Designing a minibinder against a bacterial short-chain type dehydrogenase

The target is a bacterial short-chain type dehydrogenase: MTNRVLFDFSGTTALVSGGTSGIGHATASLLRDSGAEVTITGTRGGPEEYDVDLSGLKYRQLALTDANGIDALAAEFTELDVLINNAGANFPGGLDESTPEGFTESVAVNLLAPFRLTERLYGALKSSNAPGGASVIMFASMAAIRSVPVVPGYGSAKAGVLALTRNLAVKWAGDGIRVNAVVPGLVATRMTAPMDYVPEIKQEQVDHIPLGRFATPEEIASPILYLCSGNASYNTGSALVVDGGYSVL

The starting minibinder is: MRYRRSKETLKKLLERAKEAVKEFLEDLLEEGEITEEEMKQEFNQEVQFFFMFFYLYNEVYER

Predicted structure:
């Protein structure tokens, strides 16, 4: 039995921040494989510096700490149909987020930078002719809705992303721009791979997931493409939780 | 679970997370997938990300 969704993003122009690994790469790859013209960002000097296949993706170097770089990247787009704000970081700069300095840096990277990129792209997003309007996806976190005391900056920023999502959705609805968030659960990525070295600890996390496993990055990417499609034309201001049931347990 | 996670227990879990991250990154280094410079840059962020899961777990149970 085949019950898959087939996506057709032919003629779509997309930008995916942090598209060189994990969920960002899976989302960028699915968009490309669905016919979209996809630009991704990464922090390294060129696409050849990554171990993953980036063929068929346009690459731009961008650090979220570089406001001029954000402005320059945004200026390259006169029209944009899909913006995926996936880039972010826990403990940016290696700083302790329980200090004012670490808190500030985390908010700058995880809230202020995605807002700047999105705001600078407003004109390009407004110029979109995509069915259902242009689509902006923000990345939130379980840390936005549950207490995670070691990341007070990240959690605060991601809670702010949820509020930003709602406010931009209302503000930009009349301009043909939809804004939604995704809230991923535990996803099998390079970031979570060290848990395989401590299987008893990994099992403790898995025991809290009703579906009994970590998600694949592709399982997060698929709902994102739906939200970006013309079939989601009535979806704005929402936060879609994709967590295998973790948050309702 | 709140009752199972004292300051000493958290300290032991942090050290175990550091060991797991170190072993993982050393395997990547030996396989040529990262450089020594990349290993240094990734170590602290990965340890803190790994440790974040312990707090998320405890919060769910404390409800």
């Amino acid at each position: 039995m085949t019950n898959r969704v087939l996506f057709d993003f032919s003629g779509t122009t997309a930008l995916v921040s942090g598209g060189t690994s994990g969920i960002g790469h899976a989302t960028a790859s699915l968009l490309r494989d669905s016919g979209a013209e996809v630009t991704i960002t990464g922090t390294r000097g060129g696409p050849e510096e990554y171990d993953v296949d980036l063929s068929g993706l346009k690459y731009r170097q961008l650090a979220l700490t570089d406001a001029n770089g954000i402005d320059a990247l945004a200026a390259e787009f006169t029209e944009l149909d899909v913006l995926i704000n996936n880039a972010g970081a826990n403990f940016p700069g290696g700083l302790d987020e329980s200090t004012p300095e670490g808190f500030t840096e985390s908010v700058a990277v995880n809230l202020l930078a995605p807002f700047r990129l999105t705001e600078r792209l407003y004109g390009a997003l407004k110029s979109s002719n995509a069915p259902g309007g242009a689509s902006v996806i923000m990345f939130a976190s379980m840390a936005a809705i549950r207490s995670v005391p070691v990341v007070p900056g990240y959690g605060s920023a991601k809670a702010g992303v949820l509020a930003l999502t709602r406010n931009l959705a209302v503000k930009w609805a009349g301009d043909g721009i939809r804004v939604n968030a995704v809230v991923p659960g535990l996803v099998a990525t390079r970031m979570t791979a060290p848990m395989d070295y401590v299987p008893e600890i990994k099992q403790e996390q898995v025991d809290h997931i009703p579906l009994g496993r970590f998600a694949t990055p592709e399982e997060i990417a698929s709902p994102i493409l739906y939200l970006c499609s013309g079939n989601a034309s009535y979806n704005t201001g929402s936060a879609l939780v994709v967590d295998g049931g973790y948050s309702v347990l | 679970m709140r009752y199972r996670r004292s300051k000493e227990t958290l300290k032991k879990l942090l050290e175990r997370a550091k060991e797991a991250v170190k072993e993982f990154l050393e395997d990547l280094l030996e396989e040529g997938e990262i450089t020594e410079e990349e290993m240094k840059q990734e170590f602290n962020q990965e340890v803190q990300f790994f440790f974040m899961f312990f707090y998320l777990y405890n919060e769910v149970y404390e409800r």

All structures here are computed rather than measured, so read every effect on binding as a prediction.

1. What does V21E + F49V do to a starting binder that has no reliable pose, and so no contacts to assign to either residue? The pair is computed to be unfavorable, and the starting design remains the incumbent. The candidate also fails to settle on the target, so contacts cannot explain the difference.

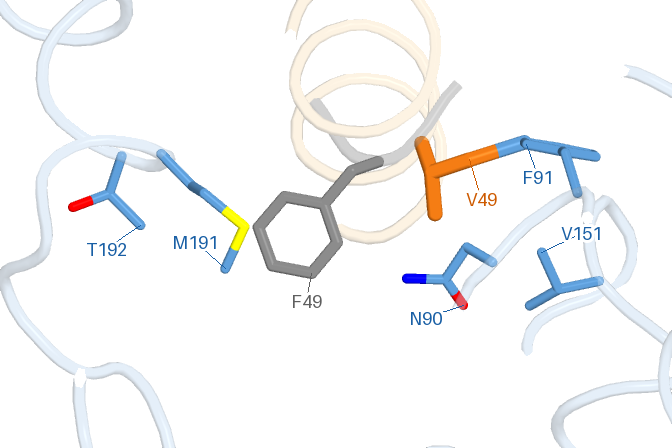
F49V is shown near target N90, F91 and M191, with the old side chain gray, the new one orange and target residues blue. In every panel, a dashed line is a polar contact in that particular model; the text counts only contacts that most of the models share.

2. How does E46L + F49T fare, replacing two residues of the second helix that have no defined partners? The modelled interaction gets stronger, and this candidate becomes the incumbent. The binder now has a credible pose: its L46 and T49 both rest against target M191, and T49 also hydrogen-bonds to target N90. Leucine plausibly suits the nonpolar methionine while threonine serves the polar asparagine nearby, though neither substitution can be credited alone.

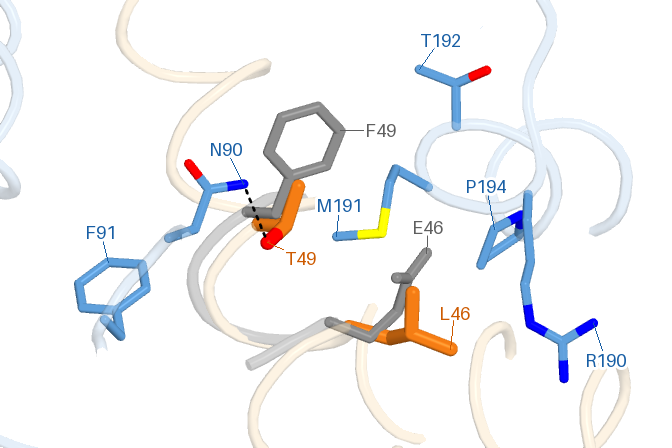
E46L + F49T is shown with target N90, F91, R190 and M191.

3. Binder F50 lies against target P194, M195 and I201; what follows from F50L? Predicted affinity is essentially unchanged, and the incumbent stays. Leucine keeps P194 and M195 but no longer reaches I201. Elsewhere, binder R16 and A20 gain contacts with target V198 and Y197, while binder E33 leaves target D51. These small gains and losses may cancel.

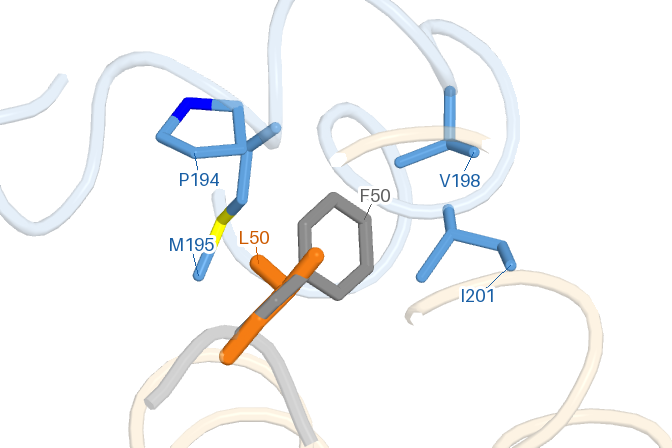
F50L is shown with target P194, M195, V198 and I201.

4. What about E38Q + L56Y, where binder E38 forms a salt bridge with target R44, and binder L56 touches target M142, R146 and V148? The pair is computed to be about neutral and is not kept. Q38 only grazes the target, while Y56 trades R146 for target L186 and retains a backbone hydrogen bond to target Y246. Either both substitutions matter little or their effects offset each other.

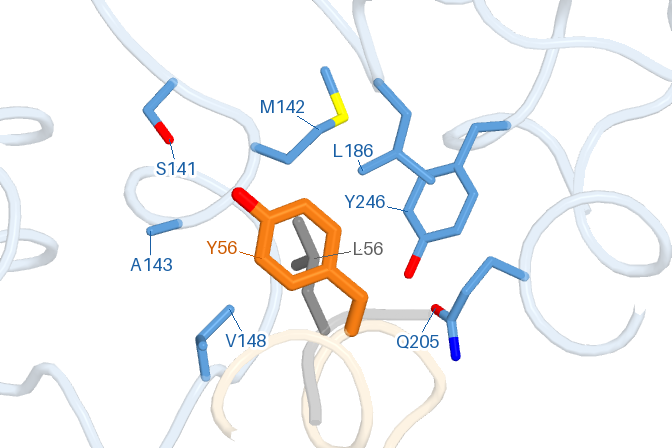
L56Y is shown with target M142, V148, L186 and Y246.

5. With binder E23 against target Y197 and binder L46 against target M191, what does E23A + L46E do? It is expected to reduce affinity, so the incumbent holds. A23 still touches Y197, while E46 swaps M191 for a salt bridge with target R190. Both comparisons so far favor the design with leucine at position 46, suggesting that nonpolar packing is worth more here than a charge pair, although neither isolates the position.

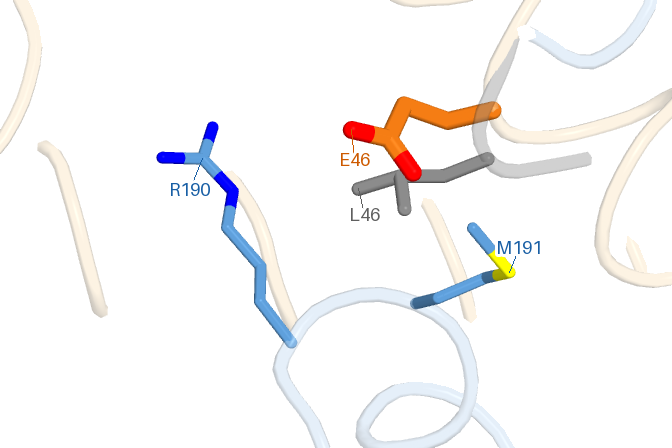
L46E is shown with target R190 and M191.

6. Binder L13, in the first helix, leans on target I201; how does L13K change matters? The substitution is computed to be favorable and is carried forward. K13 forms a salt bridge with target E204, while binder E33 loses its contact with target D51. The likely benefit is that lysine's long, flexible chain brings a positive charge to an acidic residue beside the nonpolar patch.

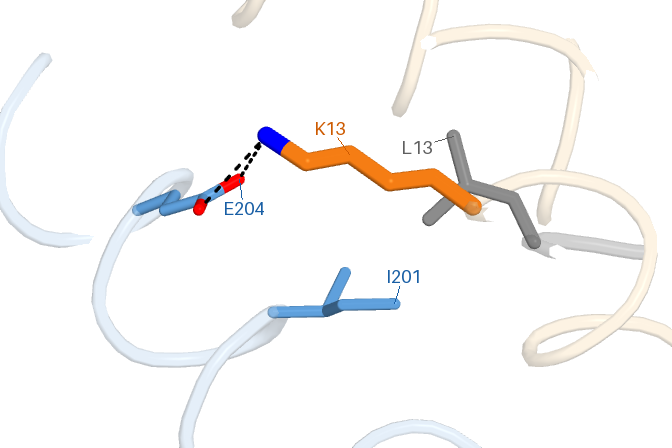
L13K is shown with target I201 and E204.

7. What happens with Q45E + T49Y, given that both old residues hydrogen-bond to target N90 and T49 also touches target M191? The modelled interaction gets weaker, and the candidate is set aside. E45 touches M191, and Y49 touches N90 and M191, but both hydrogen bonds disappear. Binder M52 also leaves target Y154, and binder L56 leaves target M142 and R146, as if the bulky tyrosine displaces the helix.

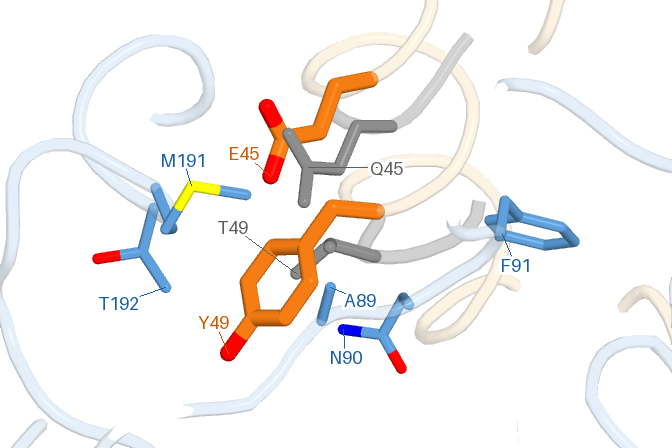
Q45E + T49Y is shown with target N90, F91, M191 and T192.

8. Binder F24 spreads across target R190, A193, P194 and Y197, and binder T49 hydrogen-bonds to target N90; what comes of F24Y + T49Y? This combination is computed to be unfavorable, leaving the incumbent in place. Y24 keeps the same partners. Y49 again gives up the hydrogen bond, and binder M52 and L56 again lose target Y154 and R146, respectively. The repeated pattern points to the large ring at position 49 as the probable cause.

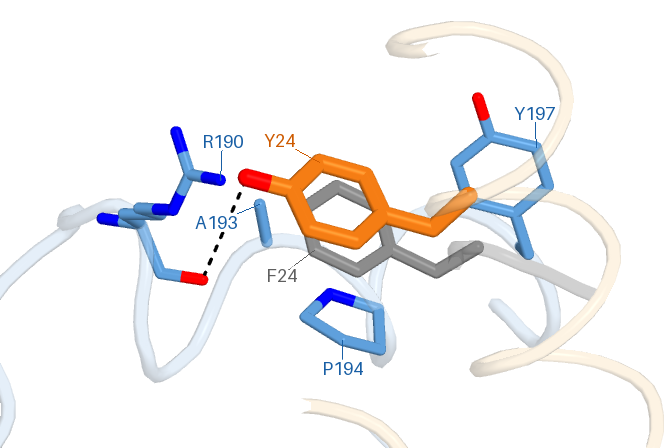
F24Y is shown with target R190, A193, P194 and Y197.

9. What is the effect of E42H + F54L, when binder E42 has a salt bridge to target R190 and binder F54 sits on target I201? The pair is expected to enhance affinity, making a new incumbent. H42 has no lasting partner, and L54 still meets I201. Binder E33 takes over the bridge to R190, and binder Y57 gains a hydrogen bond to the backbone of target L186, although binder T49 loses its own to target N90. The gain may come from this wider rearrangement; contacts at the substituted positions do not explain it.

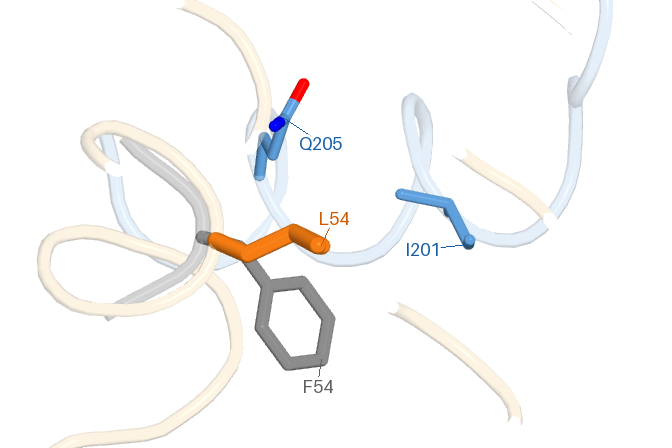
F54L is shown with target I201 and Q205.

10. Binder H42 has no steady partner, binder Q48 touches target F91, and binder Y57 engages target L186, Q205, H208, I209 and Y246; where does H42E + Q48L + Y57L lead? The modelled interaction gets stronger, and all three substitutions are kept. E42 recovers the salt bridge to target R190, L48 reaches target V151 as well as F91, and L57 lies along target E204, Q205 and H208. Leucine plausibly suits the nonpolar F91 and V151 better than glutamine does, but the three contributions cannot be separated.

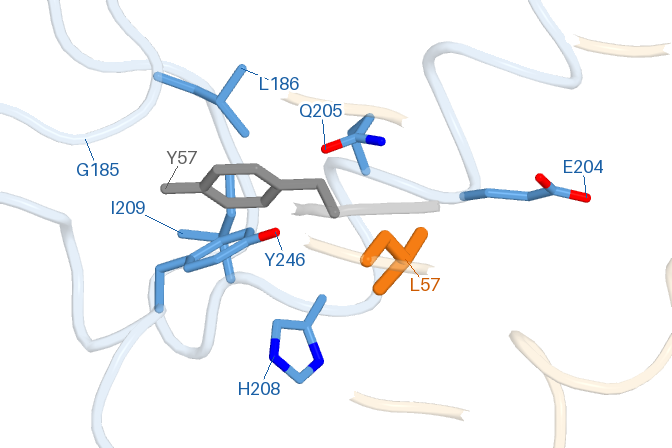
Y57L is shown with target L186, E204, Q205, H208 and Y246.

11. How does the binder respond to F24D + E38R + E42D, when its F24 covers target R190, A193, P194 and Y197, and its E38 and E42 pair with target R44 and R190? The candidate is computed to be strongly unfavorable and is dropped. No dependable pose remains. Aspartate at position 24 would put a charge on a largely nonpolar surface, R38 would face another arginine, and the shorter D42 might not reach its partner. Any of these could contribute.

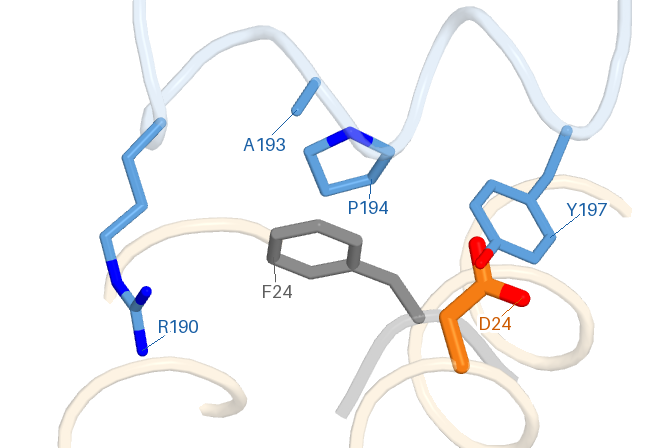
F24D is shown with target R190, A193, P194 and Y197, with the candidate laid onto the incumbent's pose.

12. Binder L56 sits among target M142, R146 and V148; what does L56F do on its own? It is expected to reduce affinity, so leucine stays. The ring exchanges V148 for target Y246, and binder E59 loses its salt bridge to R146. Since tyrosine was tolerated in candidate 4, in a different background, size alone is a doubtful explanation. Losing V148, which tyrosine kept, or the neighboring bridge is more likely to matter.

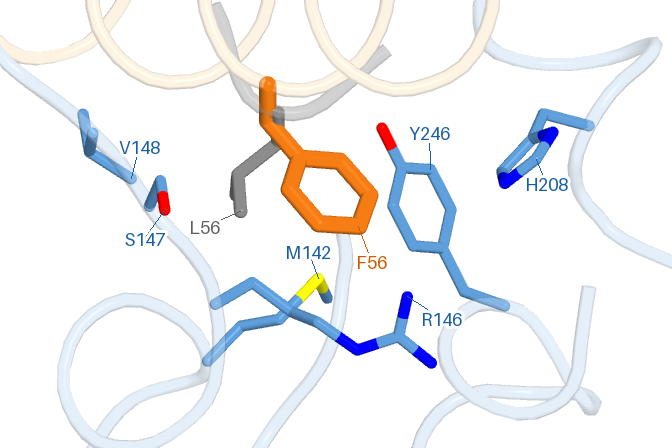
L56F is shown with target M142, R146, V148 and Y246.

13. What results from A20G + Y55E, where binder A20 touches target V198 and binder Y55 lies over target V148, P149 and V150? The modelled interaction gets weaker, and neither substitution is kept. G20 scarcely reaches the target. E55 hydrogen-bonds to the backbone of V150 but loses V148, and the bridge from binder E59 to target R146 breaks. Glycine may destabilize the helix, and glutamate probably covers this nonpolar loop less well than tyrosine.

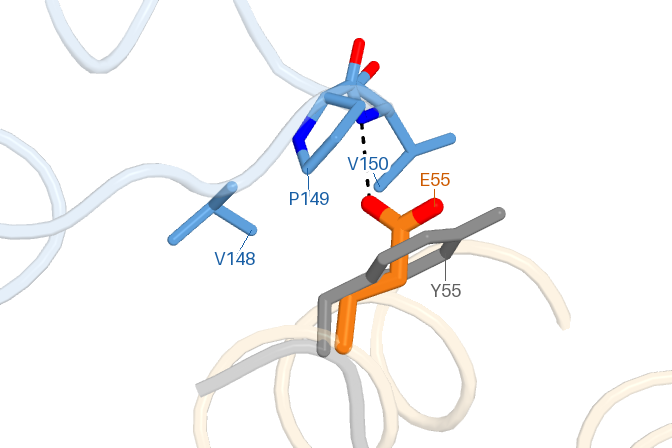
Y55E is shown with target V148, P149 and V150.

14. And what of Q45E + Y55E, replacing the glutamine on target M191 and the tyrosine on target V148, P149 and V150? The pair is computed to be unfavorable, and the incumbent stands. E45 adds a contact with target N90, while E55 again gains the backbone hydrogen bond and loses V148. Binder E59 again parts from target R146. The shared changes implicate Y55E, though it is not tested alone.

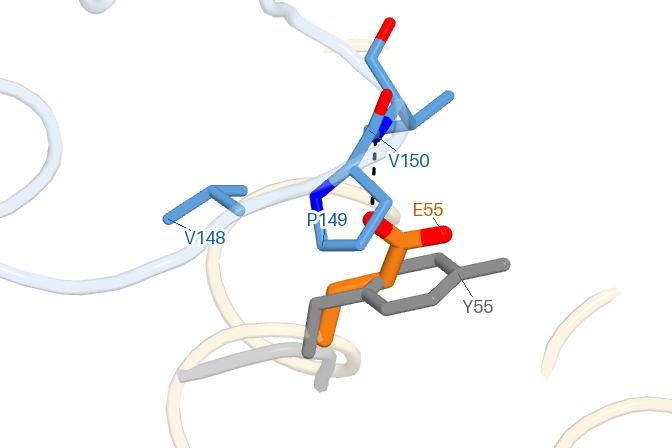
Y55E is shown beside target V148, P149 and V150.

15. Binder Q45 touches target M191, binder E59 pairs with target R146, and binder R63 hydrogen-bonds to the backbone of target L249 while lying near the like charge of R146; what does Q45E + E59K + R63W bring? The trio is expected to reduce affinity and is not adopted. E45 touches target N90 and M191, K59 only brushes L249, and W63 finds no stable partner. Losing two polar links is a plausible cause, but Q45E, present in two other unfavorable candidates, may share the blame.

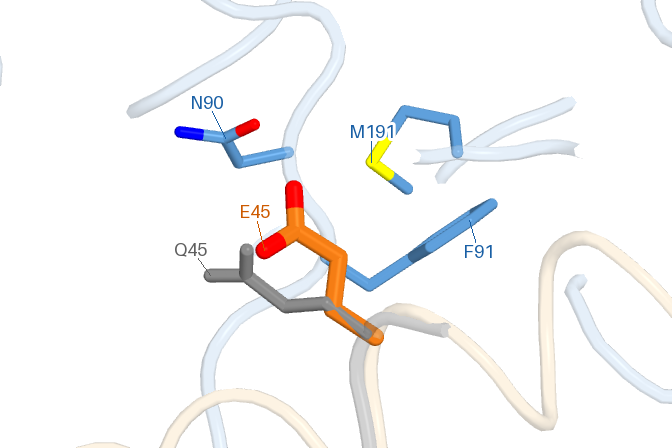
Q45E is shown with target N90, F91 and M191.

16. What does E8K + F24Y do, with binder E8 just grazing target I201 and binder F24 resting on target R190, A193, P194 and Y197? The modelled interaction stays about as strong, and the incumbent is retained. K8 makes no persistent contact, and Y24 keeps every partner except R190. Either ring seems acceptable here, which supports T49Y as the liability in candidate 8.

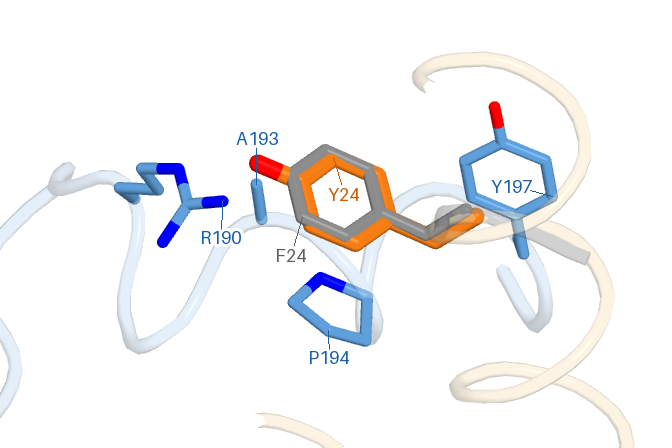
F24Y is shown beside target R190, A193, P194 and Y197.

The best design overall is candidate 10, which carries L13K + E46L + Q48L + T49 in place of F49 + F54L + Y57L and has a confidently modelled interface, predicted to be far more favorable than the start: MRYRRSKETLKKKLERAKEAVKEFLEDLLEEGEITEEEMKQEFNQLVLTFFMFLYLLNEVYER

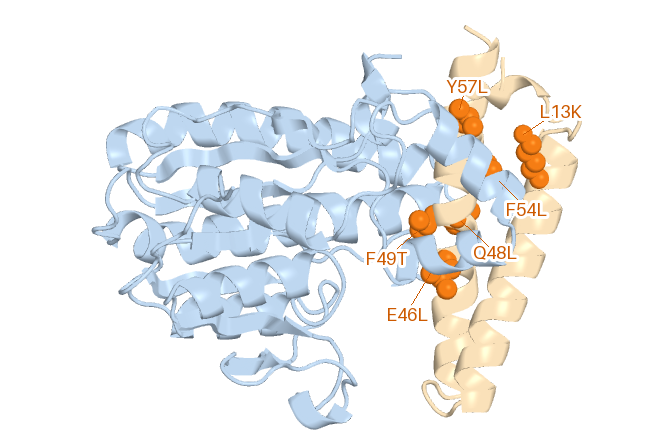
The final complex is shown with the target pale blue, the binder pale orange and the side chains that differ from the start as orange spheres.

For this target, the predictions favor a largely nonpolar face on the binder's second helix. Binder L46 and the compact T49 meet target M191, binder L48 meets target F91 and V151, and binder F50 and F53 lie around target M195. Further along, binder M52, Y55 and L56 gather around target V148, and binder L57 lies by target Q205 and H208. On the first helix, an aromatic residue at position 24 suits target P194 and Y197.

Around this core, the predictions favor complementary charges: binder K13 and R16 opposite target E204 and E200, and binder E38, E42 and E59 opposite target R44, R190 and R146. Only K13 has its benefit isolated, and candidates lacking the bridge from E38 or E42 can still fare well.

The predictions argue against tyrosine at binder position 49, phenylalanine at 56, and glutamate at 45, 46 or 55. They also disfavor candidates with glycine at 20, aspartate at 24, or a positive charge at 38 or 59. Apart from L56F, these warnings come from combined substitutions, so the blame on any one residue remains an inference.